A small helical binder must cover a broad, chemically mixed surface on this target, a chalcone isomerase domain-containing protein from Alphaproteobacteria. The site is built mostly from β-strands, where aromatic and aliphatic side chains lie among glycines, polar groups and charges. The problem is to bury the nonpolar patches without crowding them or stranding a polar group away from water.

Target sequence: MKRMILAAFAAATLATPALAADKHDGAFHSVESKSYWSNGQFPKGFSLTINLKWEKNKLIYHAVNDTMKNGKPYINDFVATLDDVVGPLNDNARFNEIRIKQLSPDSFQVLEQLNGDVIVGQHWEFSKDGNTLVRWGVGKAPDGKSKAFLEWFERVK

Starting binder, 67 residues: MSDFEDLLEFLEEMEDDDDDENKDVVEAMLDIYKKLKKRAKKNPEMKDFVKSFGKAMKEFLEFFGKQ

The two are predicted to dock like this:
Amino acid sequence: MKRMILAAFAAATLATPALAADKHDGAFHSVESKSYWSNGQFPKGFSLTINLKWEKNKLIYHAVNDTMKNGKPYINDFVATLDDVVGPLNDNARFNEIRIKQLSPDSFQVLEQLNGDVIVGQHWEFSKDGNTLVRWGVGKAPDGKSKAFLEWFERVK
Amino acid sequence: MSDFEDLLEFLEEMEDDDDDENKDVVEAMLDIYKKLKKRAKKNPEMKDFVKSFGKAMKEFLEFFGKQ
Repeated sequence: MKRMILAAFAAATLATPALAADKHDGAFHSVESKSYWSNGQFPKGFSLTINLKWEKNKLIYHAVNDTMKNGKPYINDFVATLDDVVGPLNDNARFNEIRIKQLSPDSFQVLEQLNGDVIVGQHWEFSKDGNTLVRWGVGKAPDGKSKAFLEWFERVK
Repeated sequence: MSDFEDLLEFLEEMEDDDDDENKDVVEAMLDIYKKLKKRAKKNPEMKDFVKSFGKAMKEFLEFFGKQ
């Protein structure tokens, strides 16, 4: 009588990545019609994809902003802890520091800083199913005026 | 909504101080908040987003409004 077939196939298909996945992992794409900036300009053609990988006390962030549609998208990458500890931001003239604080299972405060001074403060709120991300923030623009924004994202993978 | 009323009270205090930096921050945040509330009137599922925004606004005022 048989006895081998069940274990080999089932184990190969089920074992691997589901145990590490966070419900907030994935790719999220901007929804232009639900996004707003306080500077009186609509984000014409606003197109931002953010890729998020959440690990224990860590976010790995990769964003591609292709709003200009000119073959030269703006790329933003960082890794940060989730415990309100200051870490570095590279390749950004406005900010050299980031800190992230988890406020609840679905809520995060994200502060972008220059030498300890908070320049932009953001709140990220996920829907309970993890498929919608809304982030909003306020900060000082280079001209010294305060700007606010609300960016709406839906999961694409 | 007590978080919204708290923000309005804080704004009244800042107007008395005549501090343009604080006023600029509050005005920017209130503009976004009004639009979010208007959208939430048609979409009850958005009430949690509005509540979270109100709390976030109060926290950011501590970073920007009192520098």

The binder docks through its second and third helices. Helix 2 runs past target Y36, V138, A148 and L150, while helix 3 lays phenylalanines across the strands around target W136. All structures and binding changes here are computed predictions, with none measured in the laboratory. Substitutions are always in the binder, and each mutant is built on and compared with the current lead, initially the starting design.

## Mutant 1: E59Y

Introducing E59Y leaves the predicted affinity about unchanged. Binder E59, on helix 3, hydrogen-bonds to target Q109. Tyrosine replaces its charge with a bulky ring, but the mutant's pose is too uncertain to say what that ring touches. The starting design remains the lead.

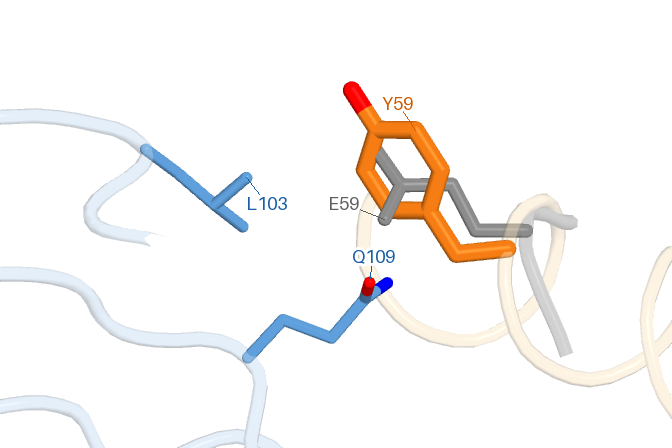
E59Y near target L103 and Q109, with the old side chain in gray, the new one in orange and target residues in blue. Dashes in these pictures mark polar contacts in a single prediction; the text goes by what most predictions agree on, which may be fewer bonds.

## Mutant 2: I32Y

With I32Y, the binder is expected to bind less avidly. Binder I32, on helix 2, nestles among target Y36, A148, F149 and L150. No reliable pose emerges for the mutant, but a space suited to compact isoleucine may not accommodate a longer ring with a polar tip.

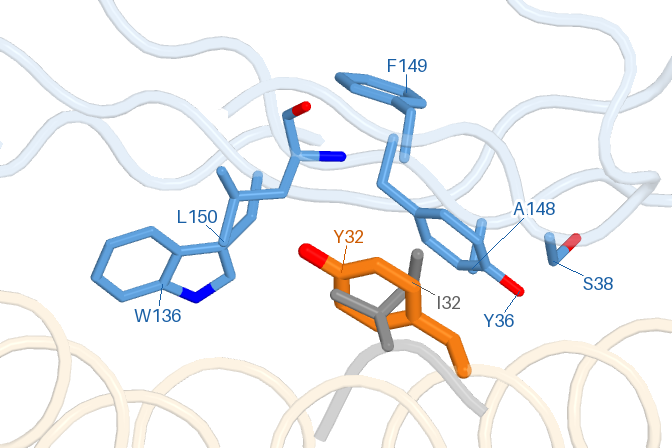
I32Y among target Y36, A148, F149 and L150.

## Mutant 3: M29E

The computed effect of M29E on binding is unfavorable. Binder M29, on helix 2, rests against target V138. The glutamate cannot be placed with confidence, though the chemistry suggests a cause: valine offers a carboxylate nothing in exchange for the water it would shed.

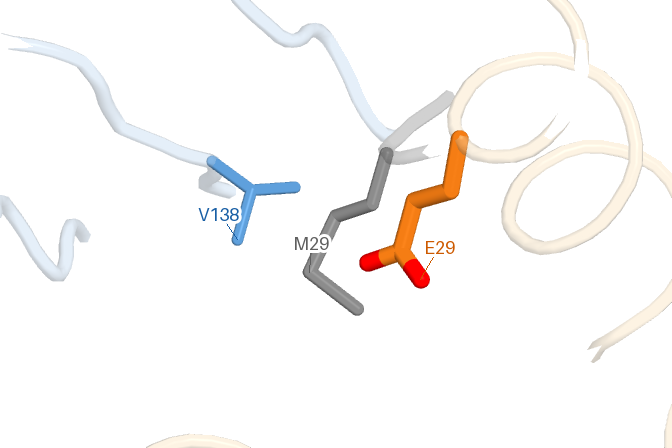
M29E beside target V138, with the mutant superimposed on the earlier design's pose.

## Mutant 4: V25E + S52D

V25E + S52D counts as a loss for predicted binding. Binder V25, on helix 2, also touches target V138, while binder S52, on helix 3, hydrogen-bonds to target E125 and lies against W136. The mutant's pose is unresolved. One new acid could face a nonpolar surface and the other a like charge, so either or both may be responsible.

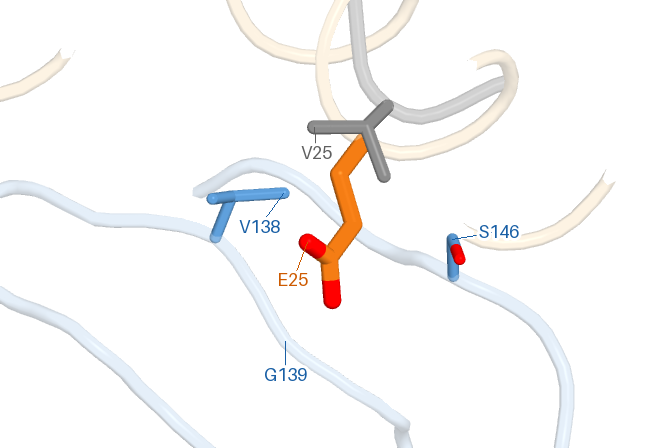
V25E near target V138, G139 and S146.

## Mutant 5: Q67R

If the binder takes on Q67R, its predicted engagement with the target is roughly preserved. Binder Q67, the last residue of the chain, only grazes target V118. The arginine has no dependable placement, and a positive charge at this loosely held end brings no evident benefit.

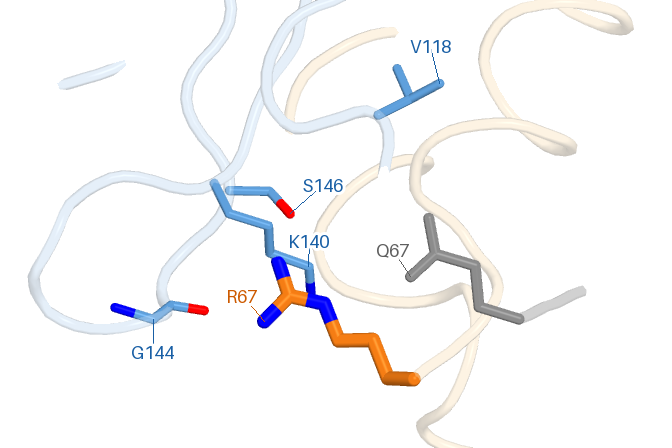
Q67R near target V118 and K140, with the mutant superimposed on the earlier design's pose.

## Mutant 6: L36M

Against the current lead, L36M is modelled as about equivalent. Binder L36, on helix 2, contacts target L150, and methionine does the same, while binder F49 loses its contact with target S127. The two nonpolar side chains seem interchangeable here, and the lead stays as it is.

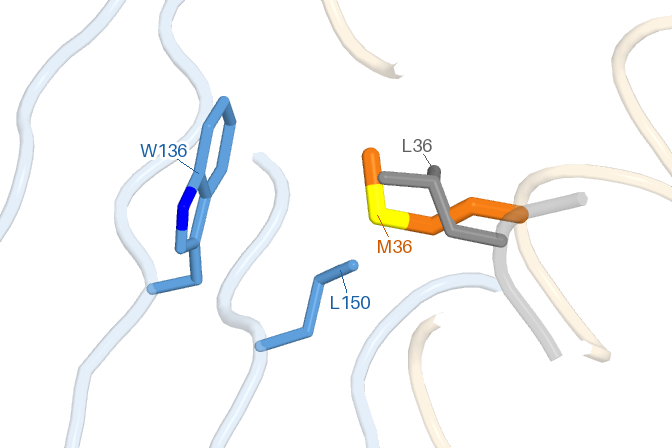
L36M beside target W136 and L150.

## Mutant 7: E59T

Introducing E59T makes little difference to the predicted affinity. The shorter threonine gives up the hydrogen bond to target Q109 and hardly reaches it. Elsewhere, binder R39 gains a hydrogen bond to the backbone of target S33, and binder S52 slips off target W136. Since glutamate, tyrosine and threonine perform alike, the original bond probably contributes little.

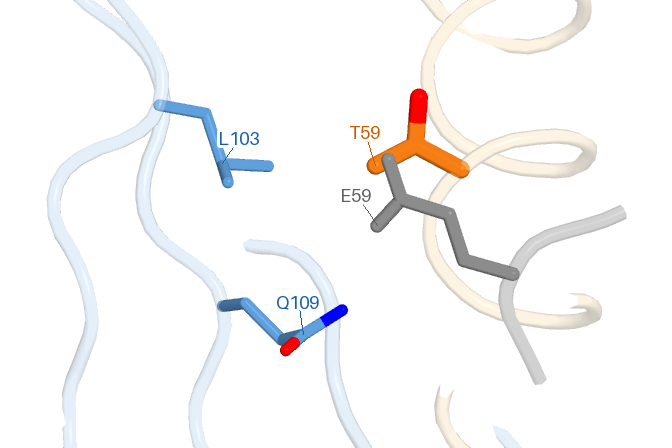
E59T near target L103 and Q109.

## Mutant 8: K35F + L36M

With K35F + L36M, the binder is predicted to bind far more avidly. Binder K35, on helix 2, touches only target Y36, whereas phenylalanine spreads across target K34, S35, Y36 and L150. Binder M36 keeps target L150 and adds W136. Polar contacts also rearrange: binder R39 moves its backbone hydrogen bond from target K34 to S33, binder E45 forms a salt bridge with target K34, and binder S52 loses its bond to target E125.

Because L36M alone is neutral, the gain probably depends on the phenylalanine, which covers an aromatic and aliphatic patch that lysine uses poorly. The methionine may still help in its company. Both substitutions are carried forward in the new lead.

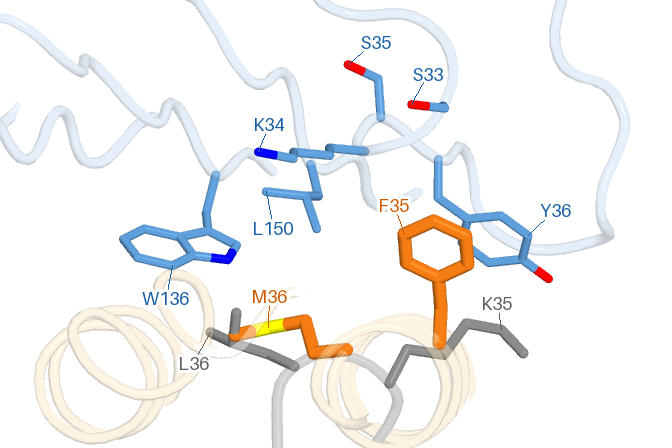
K35F + L36M against target K34, S35, Y36, W136 and L150.

## Mutant 9: F35Y

The predicted effect of F35Y is strongly unfavorable. Tyrosine retains target Y36 but loses the contacts that phenylalanine makes with target K34, S35 and L150. Binder N43 also leaves target K34, and binder E59 loses a hydrogen bond to target H123. The only chemical difference is a hydroxyl, which presumably lacks room or a partner and displaces the ring.

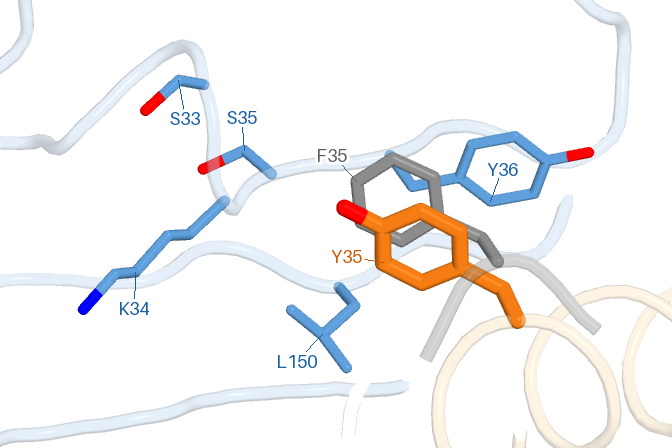
F35Y near target K34, S35, Y36 and L150.

## Mutant 10: A28Q

A28Q is a setback for modelled binding. Binder A28, on helix 2, lightly brushes target S38, S146, K147 and A148. Glutamine hydrogen-bonds to target S38 and presses against S146, while binder D24 loses its contact with that same S146. The new contacts do not explain the decline, although the larger side chain may hinder the helix's close approach.

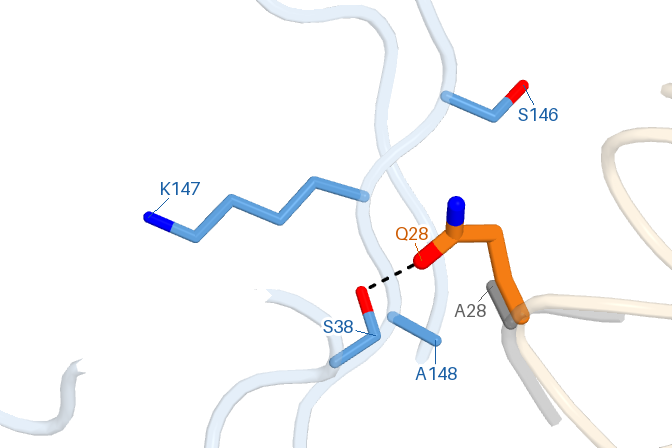
A28Q among target S38, S146, K147 and A148.

## Mutant 11: E45M

If the binder takes on E45M, its engagement with the target is expected to be enhanced. Binder E45, early in helix 3, forms the salt bridge with target K34 and touches W152. Methionine gives up the bridge, keeps target W152, and reaches E125, S127, T132 and V134.

At the other end of the interface, binder D24 gains contact with target G144 and a hydrogen bond to the backbone of K145, and binder V25 meets target K140. Binder F35 loses target K34 and S35, so those contacts appear dispensable. A flexible, uncharged side chain fitted against the strands seems worth more than the ion pair. E45M joins K35F + L36M in the current lead.

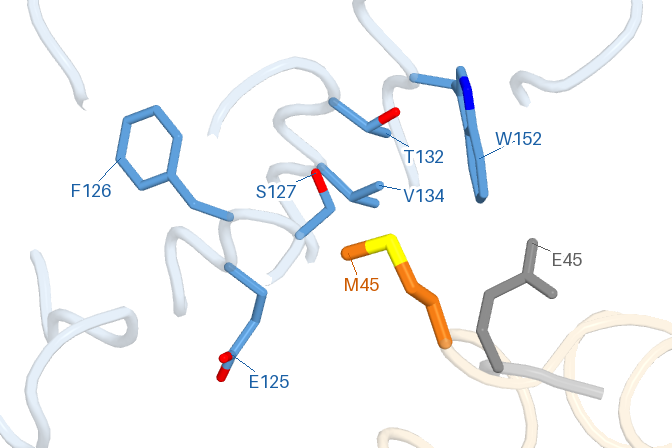
E45M among target E125, S127, T132, V134 and W152, with the previous binder superimposed on the new pose.

## Mutant 12: S52K + A56W

Relative to the current lead, S52K + A56W is computed to bind more weakly. Both positions lie on helix 3 over target W136, which binder S52 just skims and binder A56 contacts. Lysine lies against that ring and forms a salt bridge with target E125, while tryptophan extends to target H123 and G137.

The pose shifts, however, and binder D24 and V25 lose their contacts with target G144, K145 and K140. Added bulk may lever the binder out of position, though the two substitutions cannot be separated here.

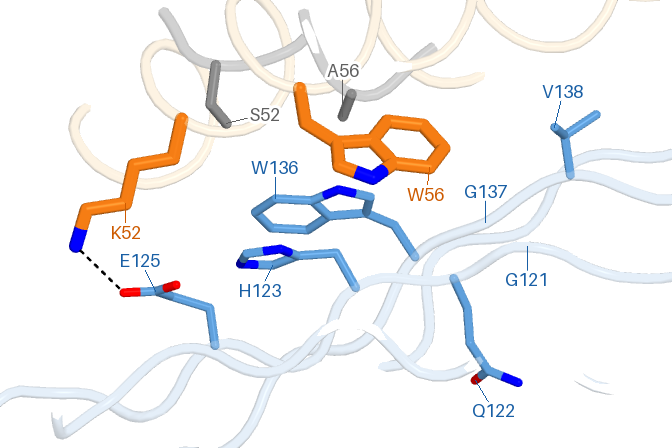
S52K + A56W over target H123, E125, W136 and G137.

## Mutant 13: A28Q

Introducing A28Q into the present lead sharply decreases the predicted affinity. Binder A28 now sits directly against target K147 and A148, and the glutamine version yields no trustworthy pose. A closer fit would leave less room for a long side chain, which may explain why the penalty exceeds that of mutant 10.

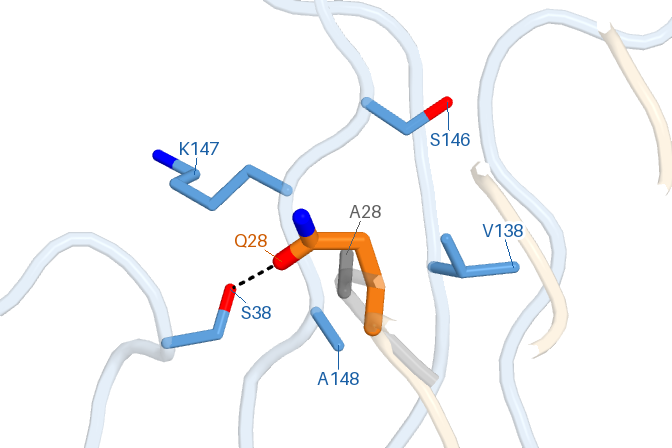
A28Q near target S38, S146, K147 and A148.

## Mutant 14: D31E + A56W

With D31E + A56W, the model has the binder binding far less avidly. Binder D31, on helix 2, hydrogen-bonds to target Y36 and touches S38. Glutamate keeps target S38 but exchanges Y36 for a bond to the backbone of N39. Tryptophan again spans target H123, W136 and G137, and binder D24 and V25 again leave target G144, K145 and K140. That recurrence casts suspicion on the tryptophan, without isolating it.

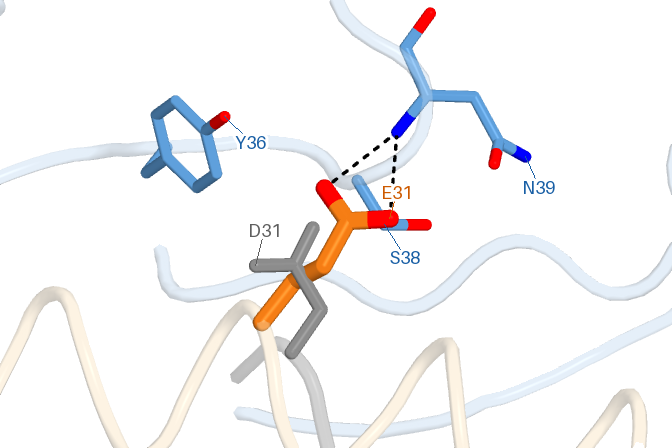
D31E beside target Y36, S38 and N39.

## Mutant 15: D31E

The computed effect of D31E alone is essentially null. Here glutamate keeps the hydrogen bond to target Y36 and the contact with S38, and adds the bond to the N39 backbone. Binder M45 loses target V134. Either acid apparently suits this polar edge, so the large loss in mutant 14 probably comes from A56W, alone or in combination. The lead keeps its aspartate.

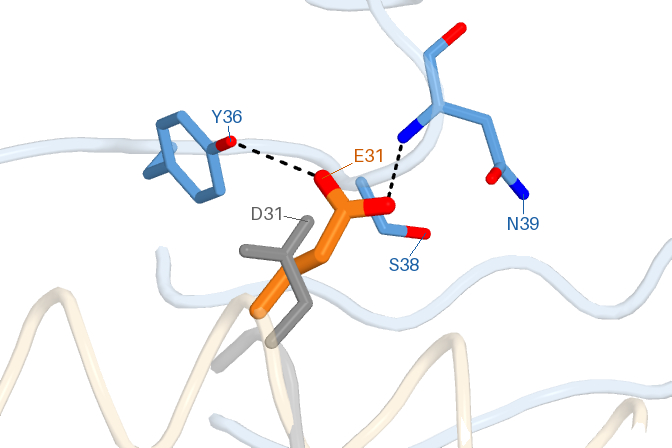
D31E alone, beside target Y36, S38 and N39.

## Mutant 16: F63W

F63W is a heavy loss for predicted binding. Binder F63, late in helix 3, rests on target Q109, L111 and V118. Tryptophan keeps the first two and hydrogen-bonds to target Q109, but loses V118. Binder D24 also loses target G144 and its bonds to the backbone of K145 and S146. The larger ring may unsettle the docking at a cost that one new bond cannot repay.

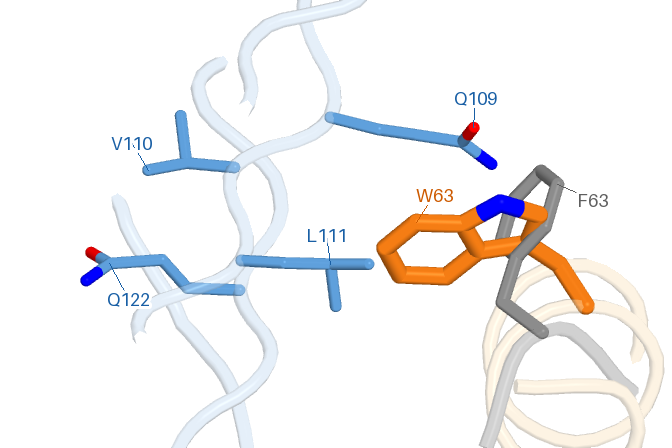
F63W near target Q109, L111 and Q122, with the previous binder superimposed on the new pose.

## Mutant 17: M45N + F63Y

If the binder takes on M45N + F63Y, its modelled engagement is severely impaired. The short, polar asparagine makes no lasting contact with the target, vacating the patch that methionine covers. Tyrosine keeps target L111 and V118 but loses Q109, and binder D24 again lets go of target G144 to S146. The empty patch is a plausible cause, but the tyrosine may share the blame.

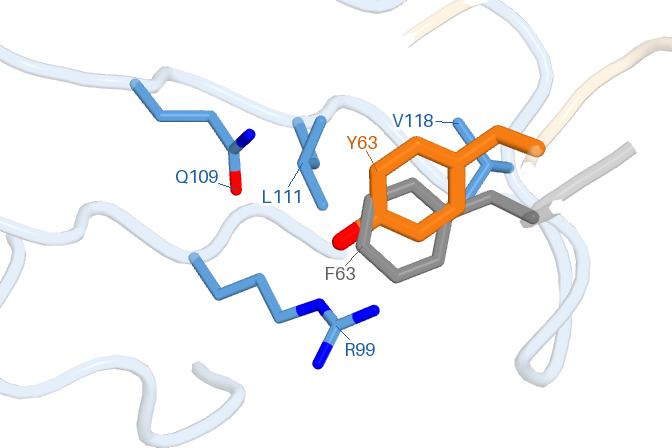
F63Y near target R99, Q109, L111 and V118.

## Mutant 18: F35Y + F64L

Compared with the current lead, F35Y + F64L is predicted to be far worse. Binder F35 lies on target Y36 and L150, and binder F64, late in helix 3, covers target V118, I119, V138 and K140. No credible pose is found for the mutant. F35Y is very costly by itself in the earlier lead and could account for this result, leaving the effect of the smaller leucine unknown.

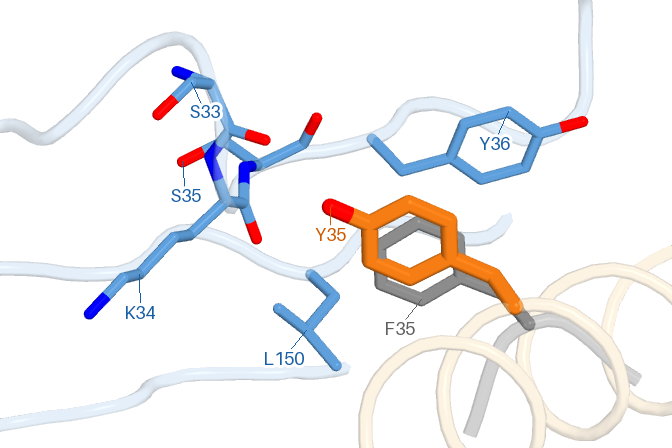
F35Y near target K34, S35, Y36 and L150.

## The resulting design

The best design overall is mutant 11, which carries K35F + L36M + E45M. It is predicted to bind far better than the starting design, and its interface is modelled with confidence.

Final sequence: MSDFEDLLEFLEEMEDDDDDENKDVVEAMLDIYKFMKKRAKKNPMMKDFVKSFGKAMKEFLEFFGKQ

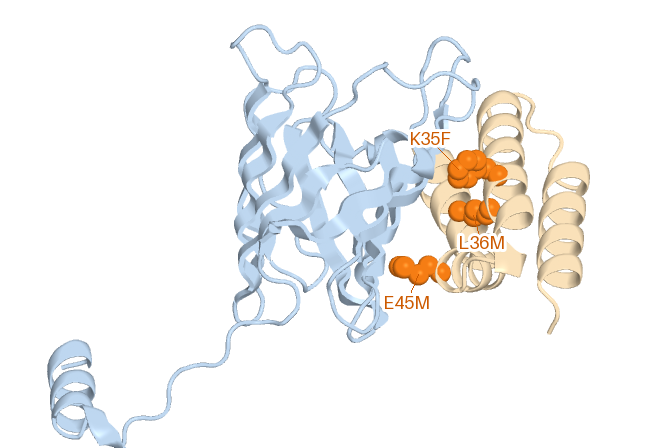
The final complex, with the target in pale blue, the binder in pale orange and the side chains that differ from the start as orange spheres.

## What this target wants

The predictions favor closely fitted nonpolar side chains along both binder helices. On helix 2, they favor V25 and M29 at target V138, I32 among target Y36 and A148 to L150, and F35 across target Y36 and L150. Binder position 36 accepts leucine or methionine in the starting design, though only methionine is tried alongside F35.

On helix 3, they favor methionine at position 45, against target T132, V134 and W152, and phenylalanine at 63, on target L111 and V118. Binder F49, F53, F60 and F64 line the rest of the strand surface, but none is tested alone. Binder A28 and probably A56 are best kept small.

Polar positions offer more freedom: binder position 31 accepts either acid, and 59 and 67 tolerate the changes tried. Binder D24 is never varied, but its hold on the target loop from G144 to S146 weakens in several mutants with poorer predicted binding.

The predictions disfavor acids facing target V138, tyrosine at binder positions 32 and 35, and tryptophan at 63 and probably 56. A new hydrogen bond or salt bridge is no guarantee of better predicted binding when it comes with extra bulk.